# Side-chain swaps in a minibinder against a DUF2019 protein

The target was a DUF2019 domain-containing protein from Bacillota, or possibly one domain of it: MKNEIDKFVNACIEKGRFEELGDSKSGNKCYKIIRSVYEQLRDSGRLNELTTLLEHENPYVRLWASSYALQIVPKQAEETLEKLSAIKSVMAGFSAKITLQEWKKGNLKF

The starting design was a 67-residue minibinder: MDKKIIEKLKEILEDESNYYKFKNLLKEVEGEPIDELMGLVTPQYSSEEAIKRGKEEVKKLEEKLKQ

Structure prediction before any mutation:
């Protein structure tokens, strides 16, 4: 249980770091871990565990957790994404803005 | 649609390692009529899927410009 959340958190932080370095190959490895944990939680009915991360200190952790939490806690996840979108100094802010836009359009599929 | 943006996208999307260059370009040109591409850099896609789908969408945009 706690190992999956720890893996998710670490992978989100690392993916953010690799994005800032421009290393898409290493970033893609992080993505696979993030996605795998999401799928495990989804398939076992445990997606609510991601809501514990919506106020995490790292903006990439908040980005991924809120994106995956949109379907279960849309108001909380939308608020997290809105706050993130105001952060212009990291790419997580742009990603949050676009994710929120696509969600409001009904275009997101997880 | 600016043809220079389309040509830049075609060049960047040739290499899957250019995913962050793709994302950065989309951030720089936000507000242009490229909404179909913006969704590709959300958490729903891997970098590999985003590049693959981006190639397809850029072909569609290029065809529309010929009309």
């Amino acid at each position: 249980m706690k190992n999956e959340i720890d893996k998710f958190v670490n992978a989100c932080i690392e993916k953010g770091r690799f994005e800032e370095l421009g290393d898409s190959k290493s970033g893609n490895k992080c993505y696979k871990i993030i996605r795998s944990v999401y799928e495990q939680l989804r398939d076992s009915g445990r997606l609510n565990e991601l809501t514990t991360l919506l106020e995490h200190e790292n903006p990439y952790v908040r980005l991924w957790a809120s994106s995956y939490a949109l379907q279960i806690v849309p108001k909380q996840a939308e608020e997290t994404l809105e706050k993130l979108s105001a952060i212009k100094s990291v790419m997580a802010g742009f990603s949050a803005k676009i994710t929120l836009q696509e969600w409001k359009k009904g275009n997101l599929k997880f | 649609m600016d043809k220079k943006i389309i040509e830049k996208l075609k060049e960047i999307l040739e290499d899957e390692s250019n995913y962050y260059k793709f994302k950065n370009l989309l951030k720089e040109v936000e507000g242009e009529p490229i909404d179909e591409l913006m969704g590709l850099v959300t958490p729903q896609y891997s970098s590999e899927e985003a590049i693959k789908r981006g190639k397809e969408e850029v072909k569609k945009l290029e065809e529309k410009l010929k009309q």

The site was largely helical. In the starting complex, binder helix 2 lay against target Glu19, Met91 and Phe94, and helix 3 reached target Ile98. The following binder loop placed Pro43 in a pocket lined by target Trp64, Ser67, Thr99 and Phe110, while helix 4 began beside target Asn28.

All structures were predicted, and the effect of each swap was inferred from them rather than measured. Each binder variant was compared with its parent, the best design up to that point.

## Lysine 23 to arginine

In the lysine 23 to arginine mutant, predicted target binding was diminished. Binder Lys23, in helix 2, formed a salt bridge with target Glu19, hydrogen-bonded to Ser95 and lay against Met91 and Phe94. Arginine kept all of these, losing only packing against Glu19, and binder Thr42 gained contact with target Glu102. The broader guanidinium group may have fitted less well than lysine's compact amine.

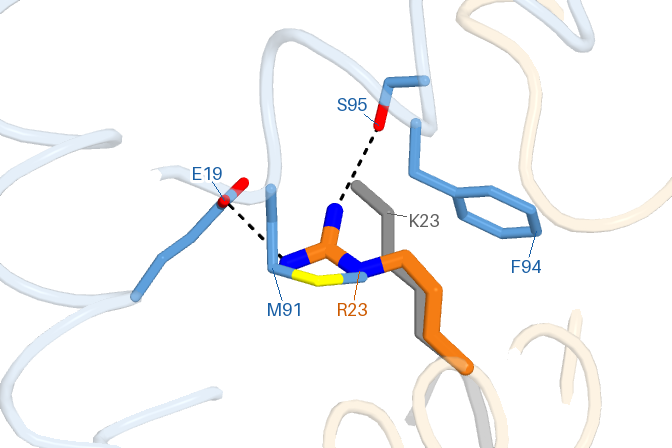
Lysine 23 (gray) to arginine (orange), with target Glu19, Met91, Phe94 and Ser95 in blue. Throughout, dashed lines are the polar contacts of just the one model drawn; the text goes by what most predictions agree on, which may be fewer bonds.

## Glutamate 48 to serine

Swapping glutamate 48 to serine was expected to weaken binding. Either residue at this helix 4 position only grazed target Asn28, so the contacts did not explain the result.

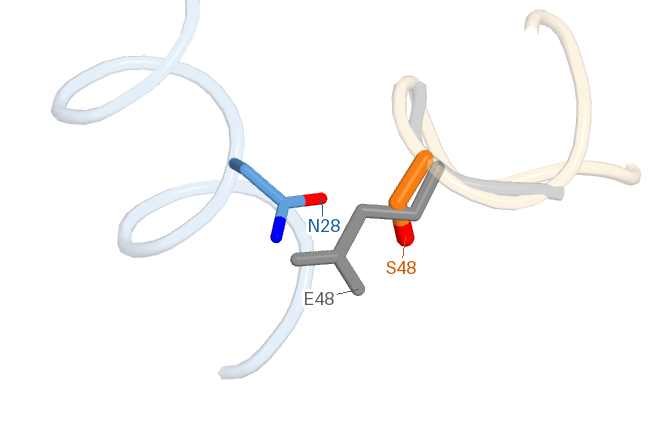
Glutamate 48 to serine, beside target Asn28.

## Glutamate 30 to alanine and methionine 38 to alanine

Together, glutamate 30 to alanine and methionine 38 to alanine amounted to a predicted setback. Shortening the binder's loop residue Glu30 removed its salt bridge and packing with target Lys97. In helix 3, Ala38 still touched target Ile98, as methionine had, while binder Gln44 lost target Phe110. The cost could not be assigned to either swap alone.

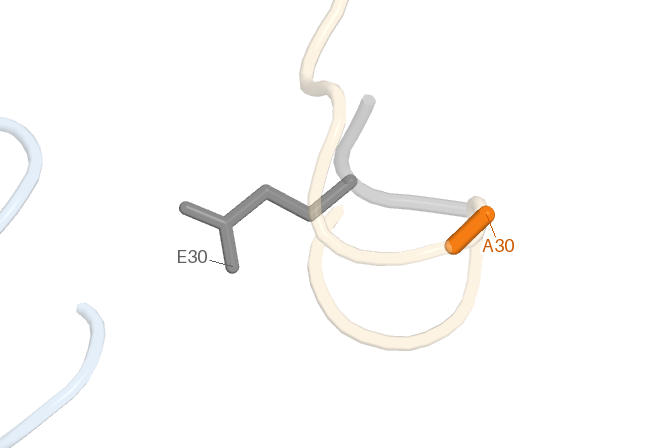
Glutamate 30 to alanine, with the parent laid onto the new pose and no target residue close enough to draw.

## Lysine 23 to leucine and tyrosine 45 to phenylalanine

With lysine 23 to leucine and tyrosine 45 to phenylalanine in place, computed binding fell. Leucine retained only target Met91, giving up Glu19, Phe94 and Ser95, and contacts shifted elsewhere. Binder loop position 45 brushed target Tyr31 with either ring. Loss of lysine's polar bonds seemed the likelier cause, although it was not isolated.

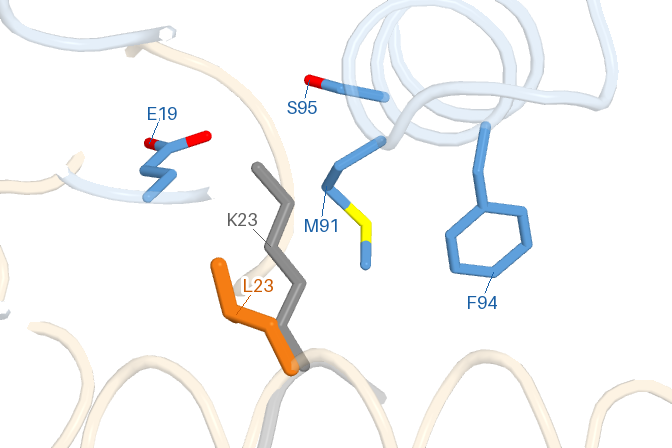
Lysine 23 to leucine, with target Glu19, Met91, Phe94 and Ser95.

## Aspartate 35 to tyrosine

The aspartate 35 to tyrosine variant showed diminished binding in the prediction. Binder Asp35, in helix 3, lay just within reach of target Lys105, whereas tyrosine found no lasting partner. A weak attraction between opposite charges may have been lost.

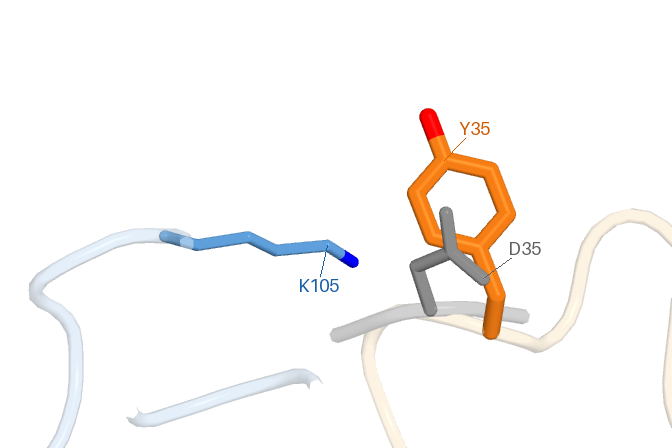
Aspartate 35 to tyrosine, with target Lys105.

## Proline 43 to phenylalanine

Proline 43 to phenylalanine was expected to improve binding. The new ring kept proline's contacts with target Trp64, Ser67, Thr99 and Phe110 and extended to Tyr68 and Leu108, probably filling this largely hydrophobic pocket more completely. Backbone hydrogen bonds also formed from binder Phe43 to target Tyr31 and from binder Ser47 to target Asn28, although binder Gln44 lost target Phe110. This variant became the parent.

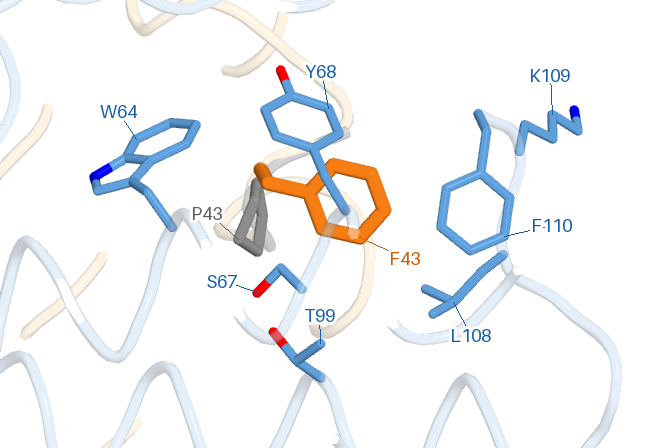
Proline 43 to phenylalanine, among target Trp64, Ser67, Tyr68, Thr99, Leu108 and Phe110.

## Lysine 23 to tyrosine

The computed verdict on lysine 23 to tyrosine was a setback. Tyrosine still rested on target Met91 and Phe94 and bonded to Ser95, even adding hydrogen bonds to the target backbone. The salt bridge to target Glu19 disappeared, however, and the new bonds apparently did not compensate. Taken with arginine, this suggested that both charge and shape mattered.

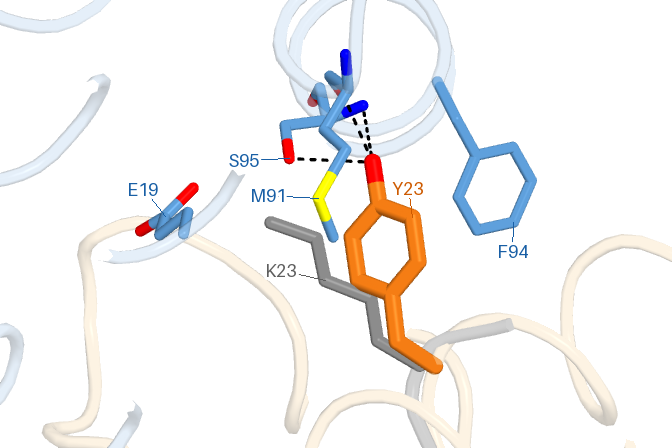
Lysine 23 to tyrosine, with target Glu19, Met91, Phe94 and Ser95.

## Serine 47 to glutamate

With serine 47 to glutamate in place, modelled binding stayed about level. In helix 4, serine had bonded to target Asn28 through both backbone and side chain. Glutamate kept the backbone bond, lay against target Ser24, Gly27 and Asn28, and formed a salt bridge with Lys15. The cost of ordering and desolvating a flexible, charged side chain may have offset these gains. The parent was retained.

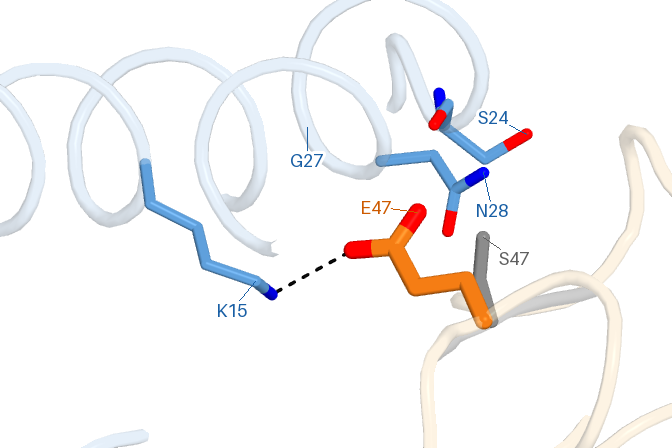
Serine 47 to glutamate, with target Lys15, Ser24, Gly27 and Asn28.

## Proline 33 to aspartate and glycine 39 to alanine

In the mutant combining proline 33 to aspartate and glycine 39 to alanine, predicted binding was enhanced. Both lay in helix 3. Position 33 had no consistent target contact before or after, while Ala39 settled against target Glu102, which glycine had scarcely reached. Binder Asp35 gained a salt bridge with target Lys105 and binder Met38 reached target Phe94, as binder Glu30 parted from target Lys97. Alanine may have steadied the helix, but neither swap was tested alone. Both were carried forward.

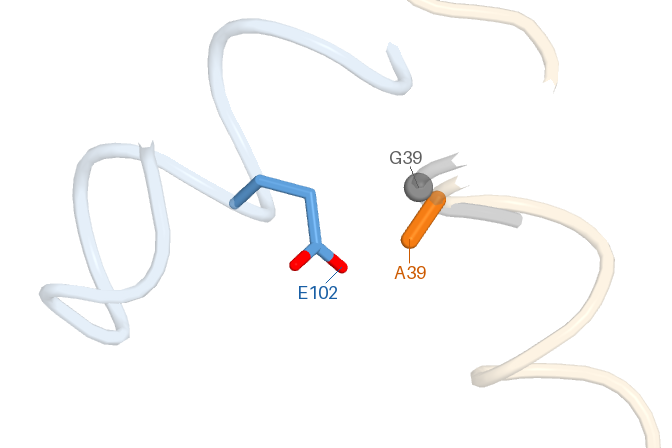
Glycine 39 to alanine, beside target Glu102.

## Tyrosine 20 to histidine

Tyrosine 20 to histidine was expected to weaken binding severely. Binder Tyr20, in helix 2, had rested against target Glu19 and Gly22. The variant could not be placed reliably, so its contacts were unknown. The smaller, more polar ring may have covered the surface around that glycine poorly.

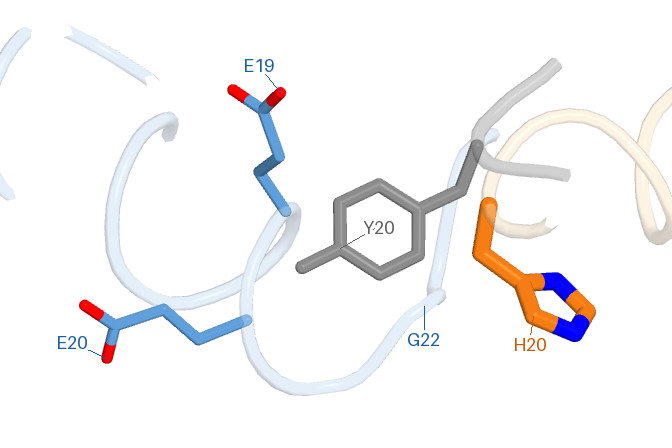
Tyrosine 20 to histidine, laid onto the parent's pose, with target Glu19, Glu20 and Gly22.

## Glutamate 48 to glutamine

Glutamate 48 to glutamine amounted to a large predicted setback. Both residues only skimmed target Asn28, and the loss of packing between binder Lys23 and target Phe94 hardly explained so large an effect. Because serine and glutamine each removed a negative charge, longer-range electrostatics may have contributed.

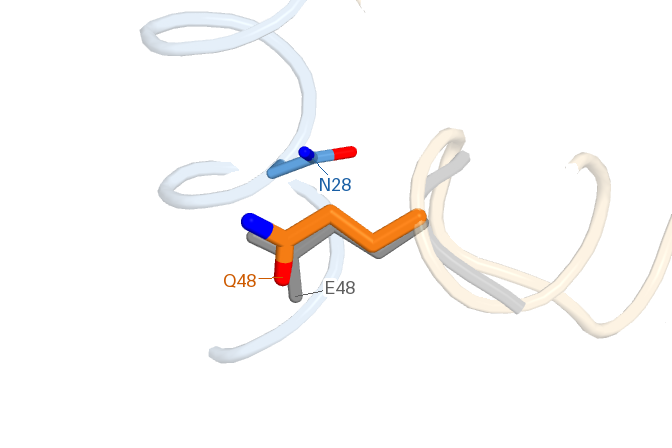
Glutamate 48 to glutamine, beside target Asn28.

## Serine 17 to glycine and glutamate 48 to arginine

With serine 17 to glycine and glutamate 48 to arginine in place, computed binding fell sharply. In the parent, the loop backbone at Ser17 bonded to target Ser24, and Glu48 lay near target Asn28; the variant gave no trustworthy arrangement to compare. Harm from charge reversal would fit the earlier swaps at position 48, but glycine could also have loosened the loop.

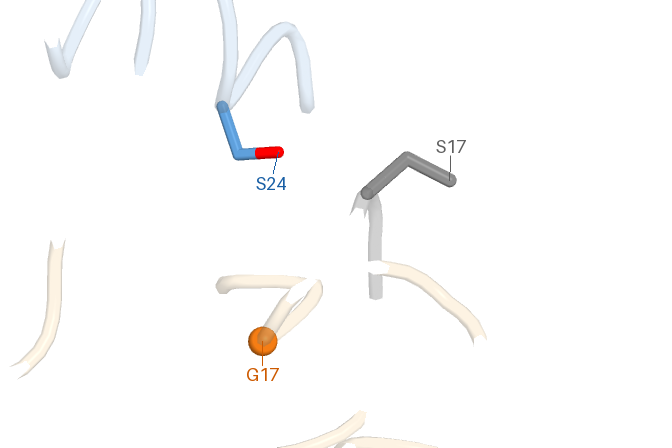
Serine 17 to glycine, laid onto the parent's pose, with target Ser24.

## Methionine 38 to lysine

The methionine 38 to lysine mutant had enhanced predicted binding. Both side chains lay across target Phe94 and Ile98, so the contacts offered no explanation. Lysine's hydrocarbon stem plausibly preserved the packing while its charged tip suited the surroundings. This variant became the parent.

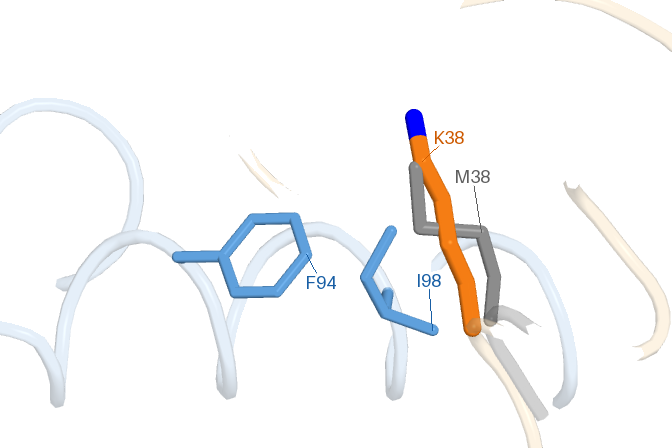
Methionine 38 to lysine, with target Phe94 and Ile98.

## Serine 47 to lysine

Serine 47 to lysine was expected to leave binding much as it was. In this parent, serine made only glancing contact with target Ser24 and Asn28. Lysine leaned on both and made a backbone hydrogen bond to Asn28, while binder Glu48 gained a hydrogen bond to target Asn28 and a salt bridge with target Lys32. As with glutamate, extra contacts here brought no clear benefit, and the swap was not kept.

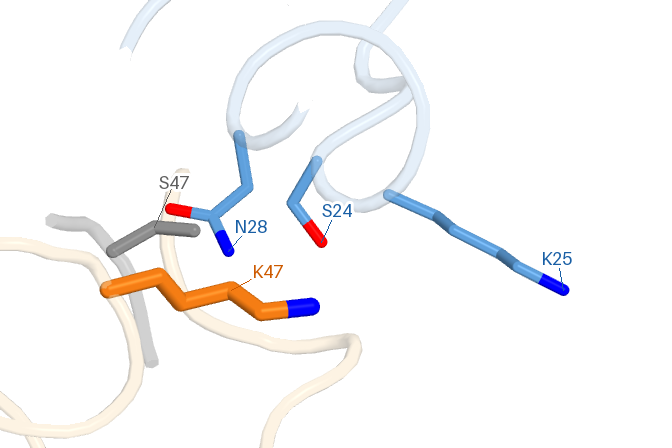
Serine 47 to lysine, with target Ser24, Lys25 and Asn28.

## Phenylalanine 43 to valine

For phenylalanine 43 to valine, the prediction was a setback. Valine touched target Leu63, Trp64 and Ser67 but lost Tyr68, Thr99, Leu108, Phe110 and the backbone bond to Tyr31. The salt bridge from binder Asp35 to target Lys105 also disappeared. Valine was probably too short to span the pocket.

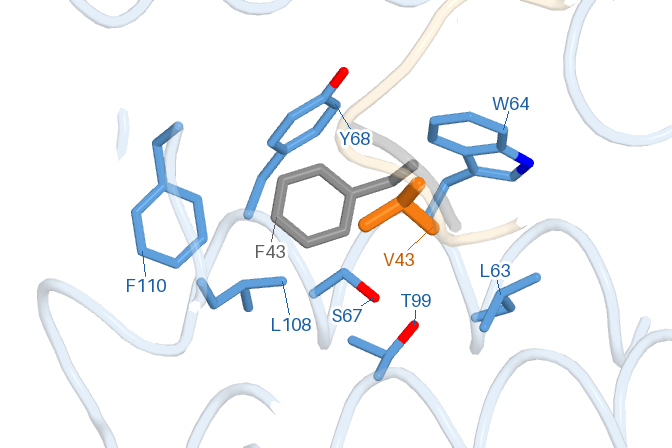
Phenylalanine 43 to valine, among target Leu63, Trp64, Ser67, Tyr68, Thr99, Leu108 and Phe110.

## Phenylalanine 43 to leucine

With phenylalanine 43 to leucine in place, modelled binding fell. Leucine preserved all of phenylalanine's target partners except Thr99. Hydrophobicity alone thus seemed insufficient, and a larger, flat ring probably matched the aromatic lining better.

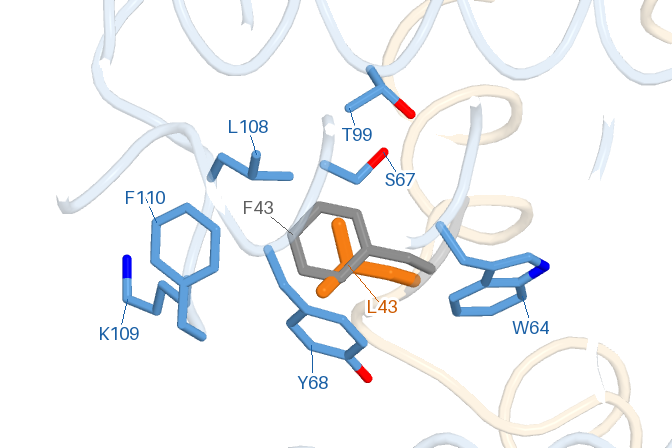
Phenylalanine 43 to leucine, among target Trp64, Tyr68, Thr99, Leu108 and Phe110.

## Lysine 38 to arginine and phenylalanine 43 to tyrosine

In the variant carrying lysine 38 to arginine and phenylalanine 43 to tyrosine, predicted binding was diminished. Arginine kept contact with target Phe94 and Ile98. Tyrosine retained the pocket packing and bonded to the backbone of target Lys109, but the bond to target Tyr31 was lost. Burying a hydroxyl may have been costly, although arginine's share could not be separated.

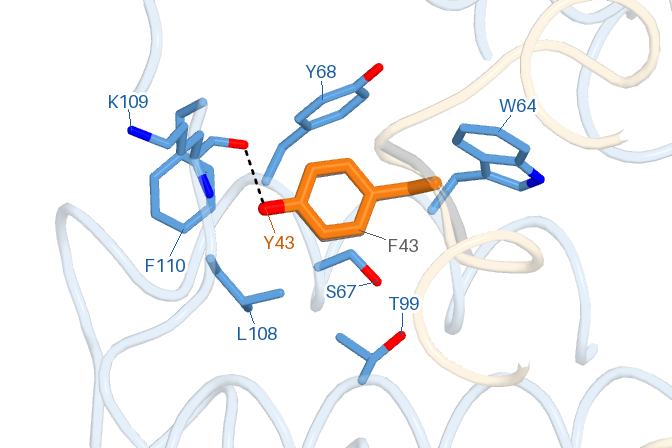
Phenylalanine 43 to tyrosine, among target Trp64, Tyr68, Thr99, Leu108, Lys109 and Phe110.

## The resulting design and the target's preferences

The best design combined proline 33 to aspartate, methionine 38 to lysine, glycine 39 to alanine and proline 43 to phenylalanine. Its interface was modelled with confidence, and its predicted binding was far better than that of the start.

Its sequence was: MDKKIIEKLKEILEDESNYYKFKNLLKEVEGEDIDELKALVTFQYSSEEAIKRGKEEVKKLEEKLKQ

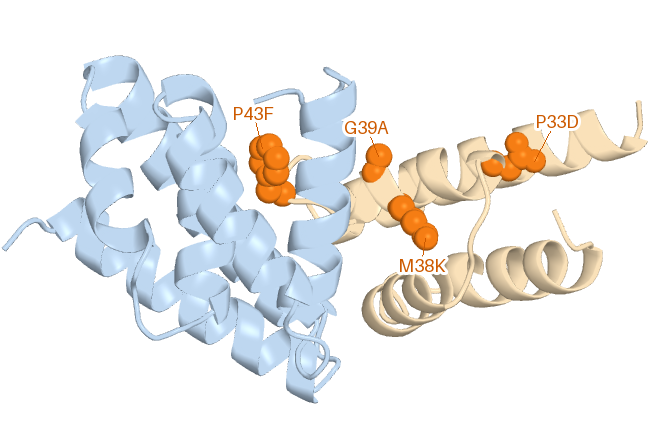
The final complex, with the target pale blue, the binder pale orange and the changed side chains as orange spheres.

The predictions favored phenylalanine at binder position 43, in the pocket around target Trp64, Tyr68 and Phe110. In helix 2, they favored tyrosine at 20 against target Glu19 and Gly22, and lysine at 23 linking target Glu19 and Ser95. Helix 3 fared best with aspartate at 35 facing target Lys105, lysine at 38 across target Phe94 and Ile98, and the jointly introduced Asp33 and Ala39. Binder Lys27, Thr42, Gln44 and Ser46 completed the interface but were never varied.

Binder position 47 tolerated either charge, whereas glutamate was preferred at 48 despite its slight contact. The predictions argued against removing that acid, placing histidine at 20, replacing Lys23 even with arginine, or putting a smaller, non-aromatic side chain at 43.